# Editing a nanobody against a DUF424 family protein

How do you grip a surface where greasy side chains sit among charged ones? This site on a DUF424 family protein from Candidatus Thermoplasmatota is mostly strands, with a little helix. A binder has to cover its hydrophobic patches without stranding polar groups away from water or a partner.

The target sequence: MNQEGGDTVSQAKKICIKMYVVGNEIMVAACDAELVGKTLKDGDINFKVSKDFYYDIQGDMKMLEEHLQKATIANLVGERCVKCGVEMGLIMEENILIIDGVPHAQFALMI

The starting nanobody: EVQLVESGGGVVQPGGSLRLSCVASRIPFGINMMAWYRQTPGNQRDWLATIFIFGYTDYADSVKGRFTVSRDNAKNTVYLQMNSLRPEDTALYYCRDPQGDYWGQGTLVTVSS

This is the structural model for those sequences.
């Protein structure tokens, strides 16, 4: 019998989201929930997944998708968040940056 | 270690102009957004402007039309062109990488007769 891993699966699906109104733009900052507060290091590059920037609410991939449908700009960190952007056609795989093994990507709709 | 280094502050008369620079190092080049803030002795930090990696910009109402943010990706440098300066623009000016929550040390702008 499989061990019931419901809380492990729930944890792995969780993401953090923060929504910003920046002039006439709607920016969504989102990251895989386990990344909040971590500093990603790759060679000389340092990137902190700042709680203040990425975290207002915690949600699932459906909530992220709903936020991204409204976004004109997005900043995504983590495999799940970036994969969501790719599957929605907003992120091209060629434009994903890998930092410390973690994908990062951004988009703006006017492009 | 990430460094954001502002420069170009100084003393200028009302109605004058000044250009600030911020050189960023050790952040992922080509993907950082950058913002400018200022802080007066009353200790409130006010957002002024943001520039995105695709060249989009946004401004606080208090500086719109007078300040222009721009960047030179080849030099990893962000600029703030400040025109029509007023005494109330006197402040310590900071650049910031909001997504990494990195701040510069600031450069002082004084607008006085």
């Amino acid at each position: 019998m499989n061990q019931e891993g419901g809380d492990t699966v729930s944890q792995a699906k969780k993401i953090c989201i923060k929504m910003y109104v920046v002039g006439n733009e709607i920016m969504v900052a989102a990251c895989d929930a386990e990344l909040v507060g971590k500093t990603l290091k790759d060679g000389d590059i340092n990137f902190k997944v700042s709680k203040d920037f990425y975290y207002d609410i915690q949600g699932d991939m459906k909530m992220l998708e709903e936020h991204l449908q409204k976004a004109t700009i997005a900043n995504l960190v983590g495999e799940r968040c970036v994969k969501c952007g790719v599957e929605m056609g907003l992120i091209m795989e060629e434009n994903i940056l890998i930092i410390d093994g973690v994908p990062h990507a951004q988009f703006a709709l006017m492009i | 270690e990430v460094q954001l280094v502002e420069s170009g502050g100084g003393v200028v008369q009302p109605g004058g102009s000044l250009r600030l620079s911020c050189v960023a190092s050790r952040i992922p080049f080509g993907i950082n957004m950058m913002a400018w803030y200022r802080q007066t002795p009353g200790n409130q930090r006010d957002w002024l402007a943001t520039i995105f990696i695709f060249g989009y910009t946004d401004y606080a109402d208090s500086v719109k039309g007078r300040f222009t943010v721009s960047r030179d990706n080849a030099k990893n440098t962000v600029y703030l062109q400040m025109n029509s300066l007023r005494p109330e623009d006197t402040a310590l000016y900071y650049c910031r990488d909001p997504q990494g929550d990195y701040w510069g040390q600031g450069t002082l702008v004084t607008v006085s007769s």

Every structure and binding outcome here is a computational prediction, not a measurement. Residues are numbered sequentially along each chain, rather than by an antibody scheme.

All three of the nanobody's binding loops, CDR1, CDR2 and CDR3, touch the target in the starting model. Each step edits the current lead, the best design so far.

## Step 1: Arg26→Val/Ile27→Arg/Tyr56→His/Gly100→Ala

How do these edits change binding?

Result: They severely erode predicted binding, and the starting design stays.

Beforehand, binder Arg26 forms a salt bridge with target Asp44, and Tyr56 rests against target Glu25 and Ile73. The variant cannot be placed reliably, so no single edit takes the blame.

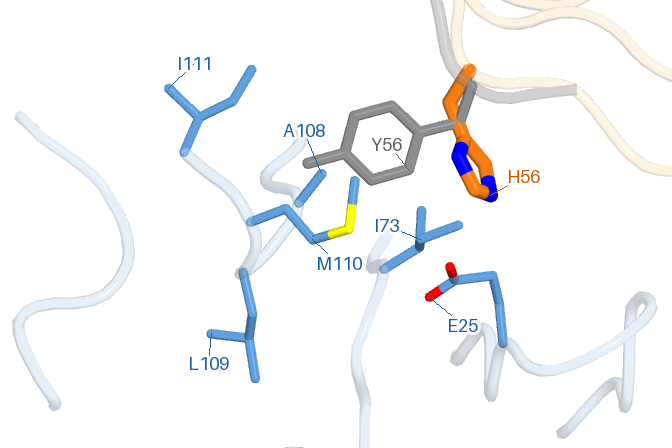
Tyr56→His overlaid on the earlier pose near target Glu25 and Ile73, with the old side chain gray, the new one orange and target residues blue. These views use one predicted model apiece and draw its polar contacts as dashes; a bond that most other predictions lack is treated as absent in the text.

## Step 2: Ile53→Ser/Tyr56→Ile/Pro98→Leu/Asp101→Gly

Is binding lost with this set?

Result: No, predicted binding improves, and all four edits carry forward.

In CDR2, Ser53 hydrogen-bonds to target Gln106 where isoleucine only leaned, plausibly a better match for an amide. Ile56 gives up most of tyrosine's contact. In CDR3, the unedited Gln99 gains a hydrogen bond to target Ser50 and contact with target Tyr54. The credit cannot be divided.

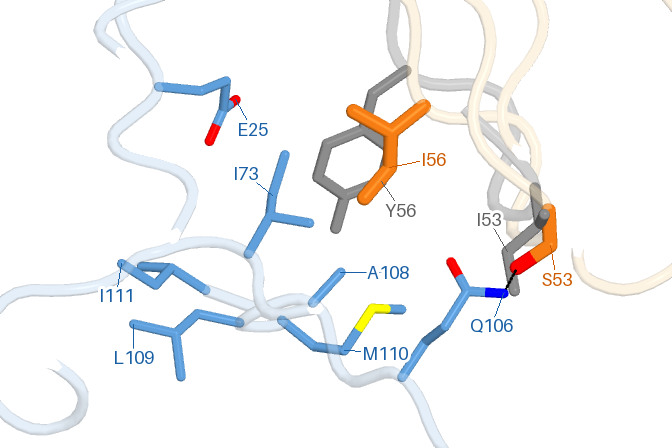
Tyr56→Ile and Ile53→Ser beside target Glu25, Ile73 and Gln106.

## Step 3: Ile31→Phe/Leu98→Ala

What does this pair mean for target engagement?

Result: Predicted engagement hardly changes, so the current lead stays.

In CDR1, Phe31 reaches further, to target Phe47, Asn75 and Val77, while Ala98 nearly lets go of target Phe53. A gain and a loss may be cancelling.

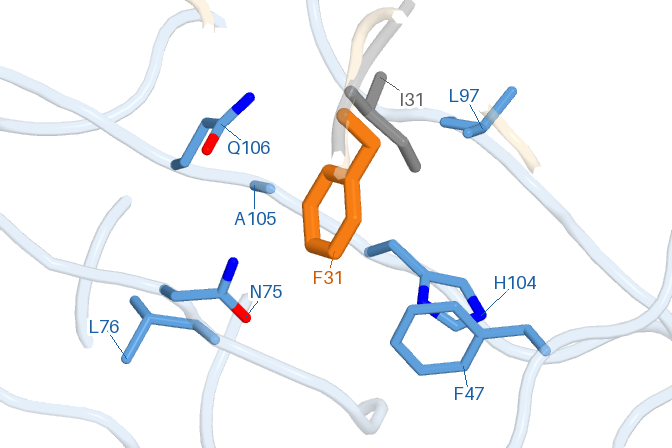
Ile31→Phe among target Phe47, Asn75 and His104.

## Step 4: Pro28→Ile/Met33→Pro

Good idea or bad idea for binding?

Result: Good idea, as predicted affinity rises. Both CDR1 edits are kept.

Ile28 holds on to target Ile45 and Ile99. Pro33 retains target Phe53 but drops methionine's contacts with Met27 and Asn75, and binder Ile31 now meets target Phe47. Since the edited residues themselves gain no partners, the benefit may lie in loop shape.

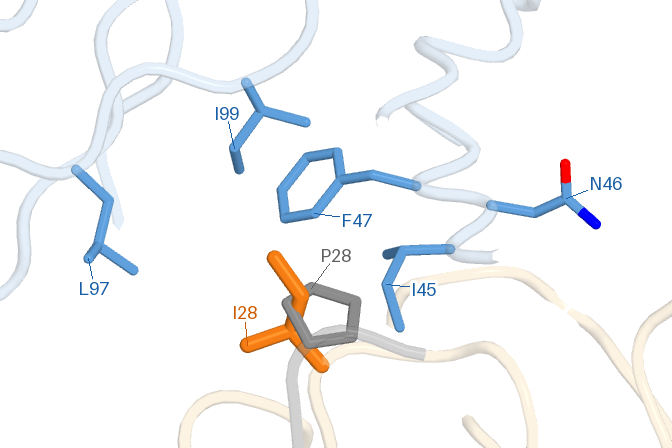
Pro28→Ile beside target Ile45, Phe47 and Ile99.

## Step 5: Leu98→Ile/Gly101→Phe

Does this variant at least match the current lead?

Result: No, it is predicted to fall far short and is dropped.

Both CDR3 positions only graze the target near its Ser50 beforehand, and afterwards no dependable binding mode emerges. Branching near the backbone, or a ring replacing glycine, could distort the loop.

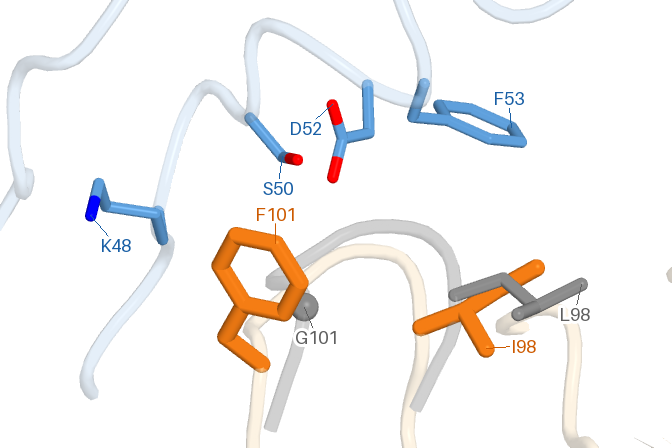
Gly101→Phe and Leu98→Ile near target Ser50 and Phe53.

## Step 6: Gly30→Ser/Phe52→Asn

What do these edits do to binding?

Result: They boost predicted binding and join the current lead.

Binder Phe52 lies against target Val22 and Met27, whereas Asn52 merely brushes target Ile73. Ser30 has no lasting contact. Binder Leu98 regains target Phe53, but the contacts do not really explain the improvement.

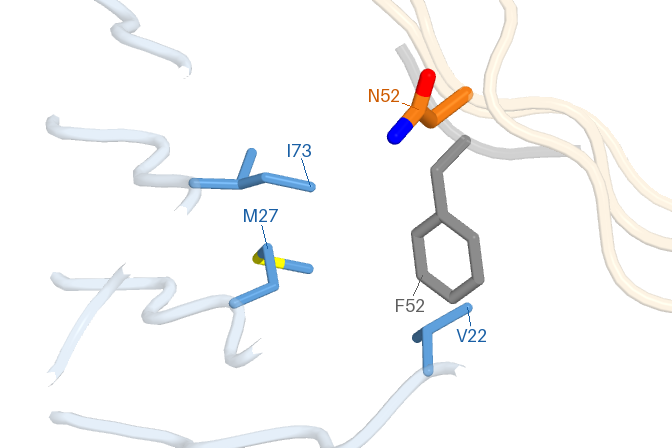
Phe52→Asn near target Val22, Met27 and Ile73.

## Step 7: Phe54→Asn/Leu98→Pro

Does this pair cost binding?

Result: Yes, predicted binding declines steeply, and neither edit is kept.

The Phe54 ring in CDR2 covers target Ile73, Gln106, Phe107 and Ala108, a largely nonpolar patch ill suited to asparagine. The variant has no convincing fit. Because the starting design docks with Pro98, losing the ring is the likelier cause.

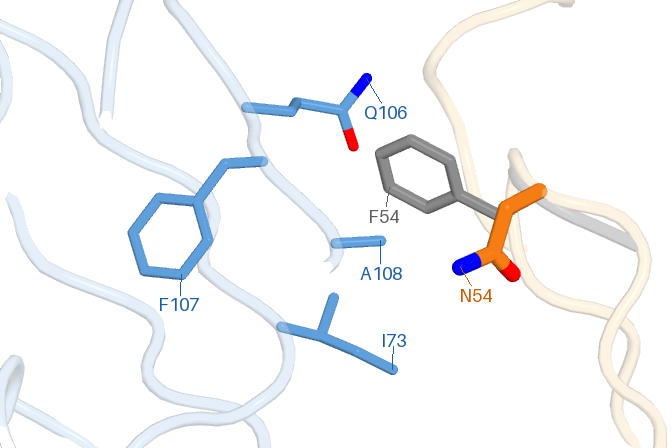
Phe54→Asn overlaid on the earlier pose, by target Ile73, Phe107 and Ala108.

## Step 8: Asn32→Asp

How should engagement respond to this edit?

Result: Stronger engagement is predicted, and Asp32 carries forward.

This CDR1 position goes from skimming target Phe47 to having no stable contact. Yet binder Ile28 gains target Phe47, Ile31 gains target Gln106, and Gln99 pairs backbones with target Ser50. The new charge may help indirectly, by settling the loops.

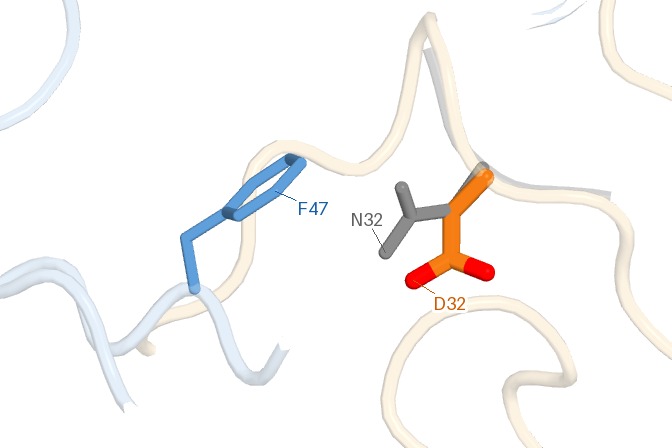
Asn32→Asp near target Phe47.

## Step 9: Ile28→Pro/Pro33→Met/Ile56→Tyr/Gly101→Asp

Is restoring these starting residues a good idea or a bad one?

Result: A bad one, as predicted binding drops sharply. The current lead stays.

Met33 and Tyr56 recover old contacts, but Pro28 misses target Ile99, Ile31 leaves target Phe47, and Gln99 loses its hydrogen bond to target Lys48. Those losses may outweigh the gains.

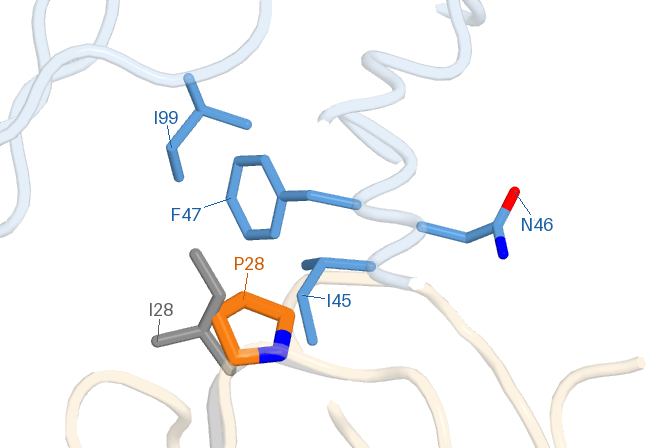
Ile28→Pro beside target Ile45, Phe47 and Ile99.

## Step 10: Asn52→Gln/Asp58→Gly

With the current lead as the bar, does this variant clear it?

Result: No, predicted binding is far weaker, and the pair is discarded.

In CDR2, the longer Gln52 makes only glancing contacts, and Gly58 lacks the side chain that rested on target Val22. Binder Ile28 also slips off target Phe47. Either edit could be responsible.

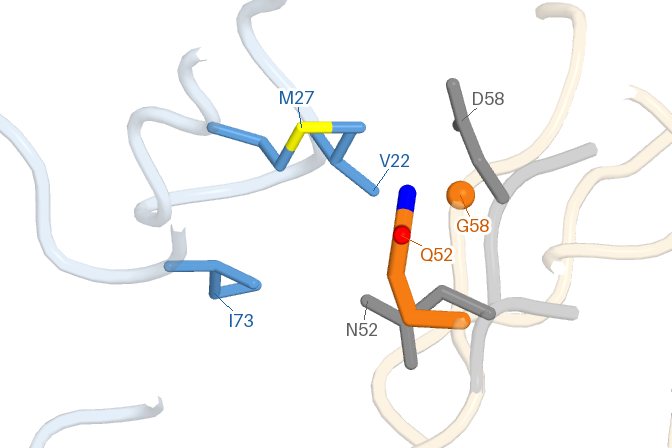
Asn52→Gln and Asp58→Gly near target Val22, Met27 and Ile73.

## Step 11: Ile28→Lys/Pro33→Leu/Phe54→Ile/Gln99→Tyr

How does this set alter binding?

Result: It greatly erodes predicted binding and is set aside.

All three loops change, leaving no trustworthy pose. In the current lead, Gln99 nestles among target Phe47, Phe53 and Tyr54 and hydrogen-bonds to the backbone of target Lys48, a role tyrosine may not fill. Lys28 also brings charge to a greasy patch.

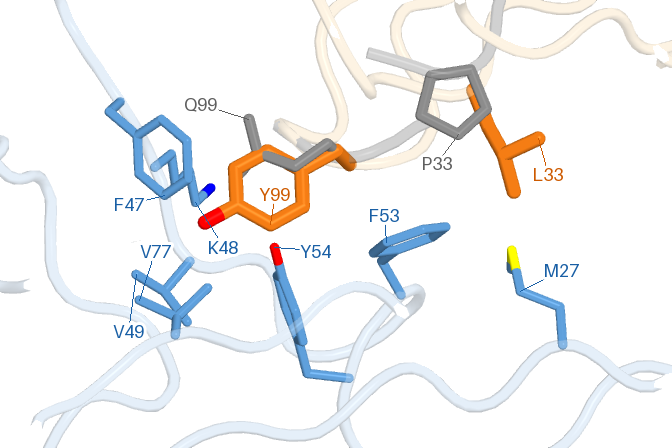
Gln99→Tyr and Pro33→Leu overlaid on the earlier pose, by target Phe47, Phe53 and Tyr54.

## Step 12: Asp32→His/Pro33→Glu/Ser53→Pro/Ile56→Gly

Is binding lost here?

Result: Yes, predicted binding falls heavily, so nothing carries forward.

The variant's placement is uncertain. Pro53 lacks serine's hydroxyl for bonding to target Gln106, and Glu33 would put a charge against target Phe53, but neither cause is isolated.

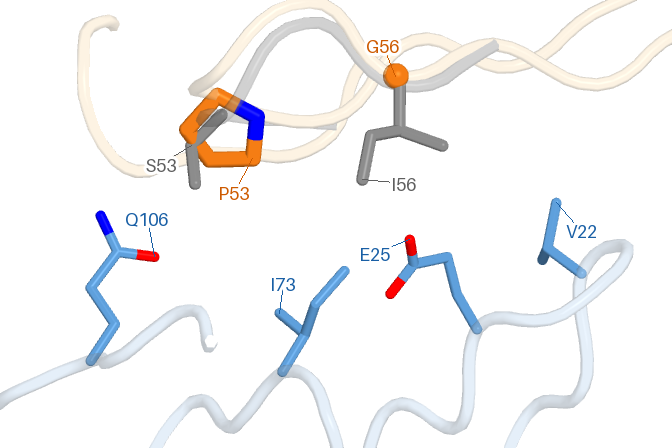
Ile56→Gly and Ser53→Pro overlaid on the earlier pose, by target Glu25 and Gln106.

## Step 13: Ile28→Thr

What is the consequence for engagement?

Result: Much weaker engagement is predicted, and Ile28 stays.

Isoleucine fits against target Ile45, Phe47 and Ile99, while threonine only skims the first two. Both branch near the backbone, so this hydrophobic cluster appears to need isoleucine's greater reach and nonpolar character.

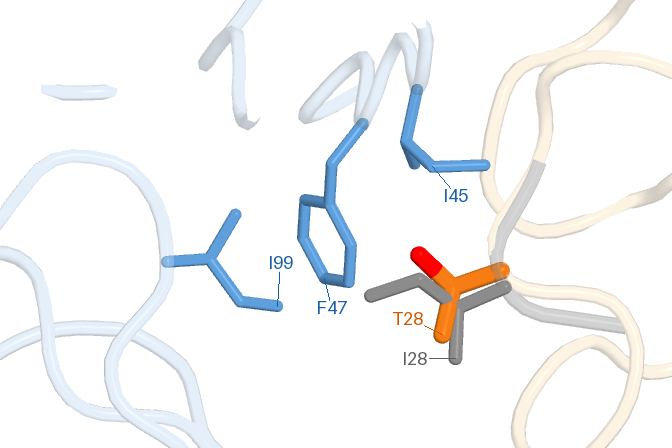
Ile28→Thr beside target Ile45, Phe47 and Ile99.

## Step 14: Ile56→Gly/Gly101→Asp

Good move or bad move for binding?

Result: Neither, really. Predicted binding holds steady, and the current lead remains.

Gly56 abandons target Glu25, and Asp101 only brushes target Ser50 and Asp52, so both positions look peripheral. Binder Ile28 loses target Phe47 without evident cost.

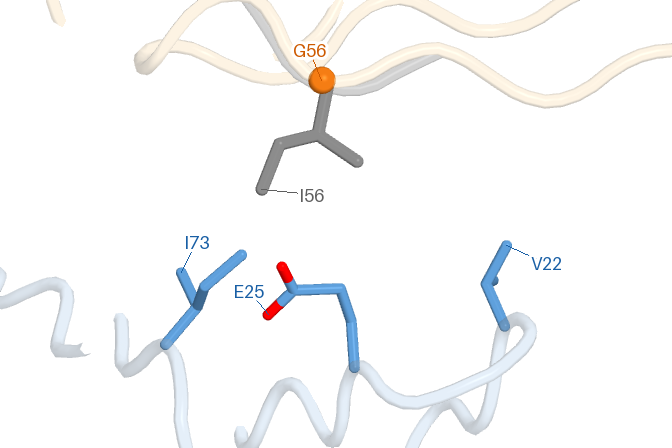
Ile56→Gly near target Val22, Glu25 and Ile73.

## Step 15: Pro33→Ile/Ile56→Gly

Is this variant at least as good as the current lead?

Result: Yes, it roughly matches it in predicted binding, without replacing it.

Ile33 takes over proline's contact with target Phe53, suggesting that another nonpolar residue can serve. Target Glu25 again loses its partner with no apparent penalty.

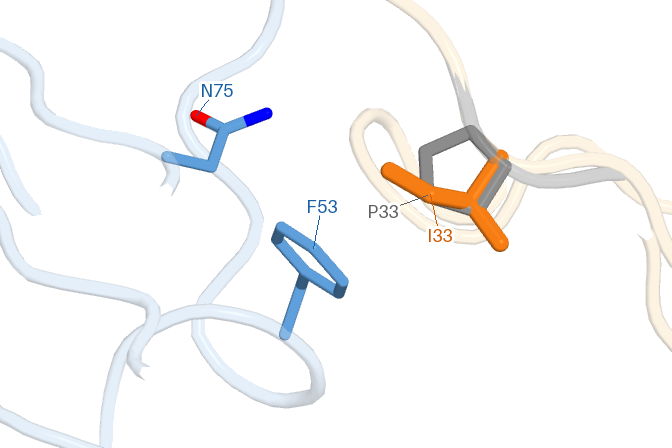
Pro33→Ile beside target Phe53 and Asn75.

## Step 16: Gly100→Val

How does this edit change binding?

Result: It drastically erodes predicted binding, so Gly100 stays.

Glycine scarcely touches target Lys48 and Ser50, yet valine leaves no credible pose. CDR3 probably needs glycine's small size or backbone freedom next to Gln99. Step 1, which includes Ala100, fits that reading.

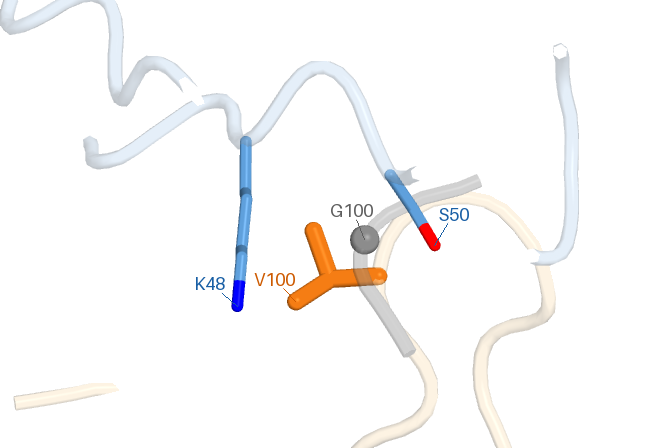
Gly100→Val near target Lys48 and Ser50.

## Step 17: Asp58→Asn

Does binding suffer with this edit?

Result: No, predicted binding is preserved, and the current lead keeps Asp58.

Asparagine sits against target Val22 as aspartate does, so the negative charge seems unnecessary.

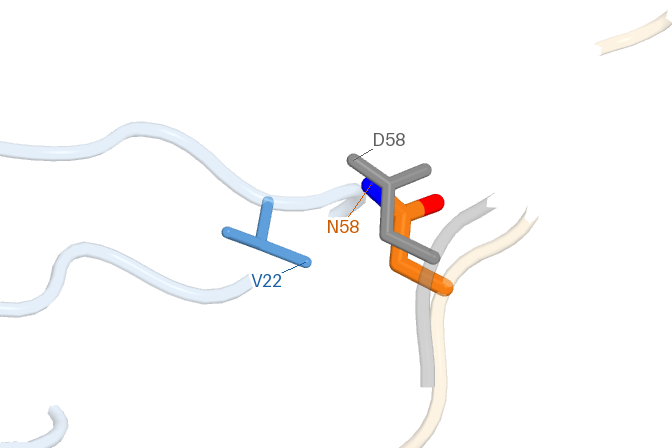
Asp58→Asn beside target Val22.

## The resulting design

The best design comes from step 8 and is predicted to bind far better than the start. It carries Pro28→Ile/Gly30→Ser/Asn32→Asp/Met33→Pro/Phe52→Asn/Ile53→Ser/Tyr56→Ile/Pro98→Leu/Asp101→Gly.

Its sequence: EVQLVESGGGVVQPGGSLRLSCVASRIIFSIDPMAWYRQTPGNQRDWLATINSFGITDYADSVKGRFTVSRDNAKNTVYLQMNSLRPEDTALYYCRDLQGGYWGQGTLVTVSS

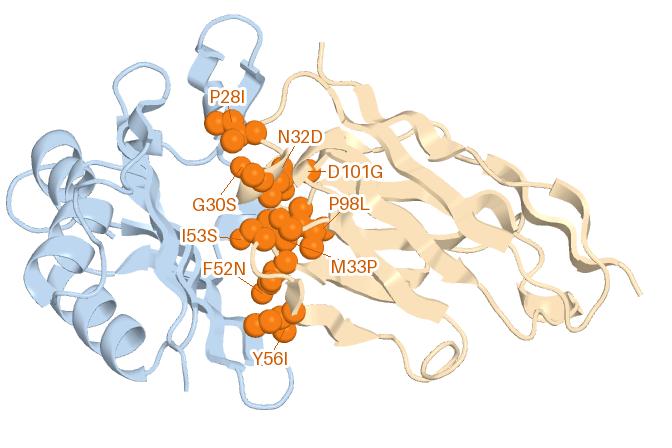
The final complex, with the target pale blue, the binder pale orange and side chains that differ from the start as orange spheres.

## What this target wants

The predictions favor nonpolar side chains on the target's hydrophobic patches. Binder Ile28 covers target Ile45, Phe47 and Ile99, with Ile31 alongside. The binder's Phe54 ring spans target Ile73 and Phe107, and proline or isoleucine at binder position 33 meets target Phe53.

Polar contacts complete the modelled interface. Binder Arg26 bonds to the backbone of target Asp44 and Asn46, Ser53 to target Gln106, and Gln99 to target Lys48 and Ser50, while Arg96 forms a salt bridge with target Asp52. The predictions also favor binder Asp32 and Gly100, despite their minimal contact, and leave some freedom at position 56.

In the binder, they argue most directly against threonine at 28 and valine at 100. With less certainty, because those edits came in groups, they also discourage replacing Phe54 or Gln99 and stripping the side chain from position 58.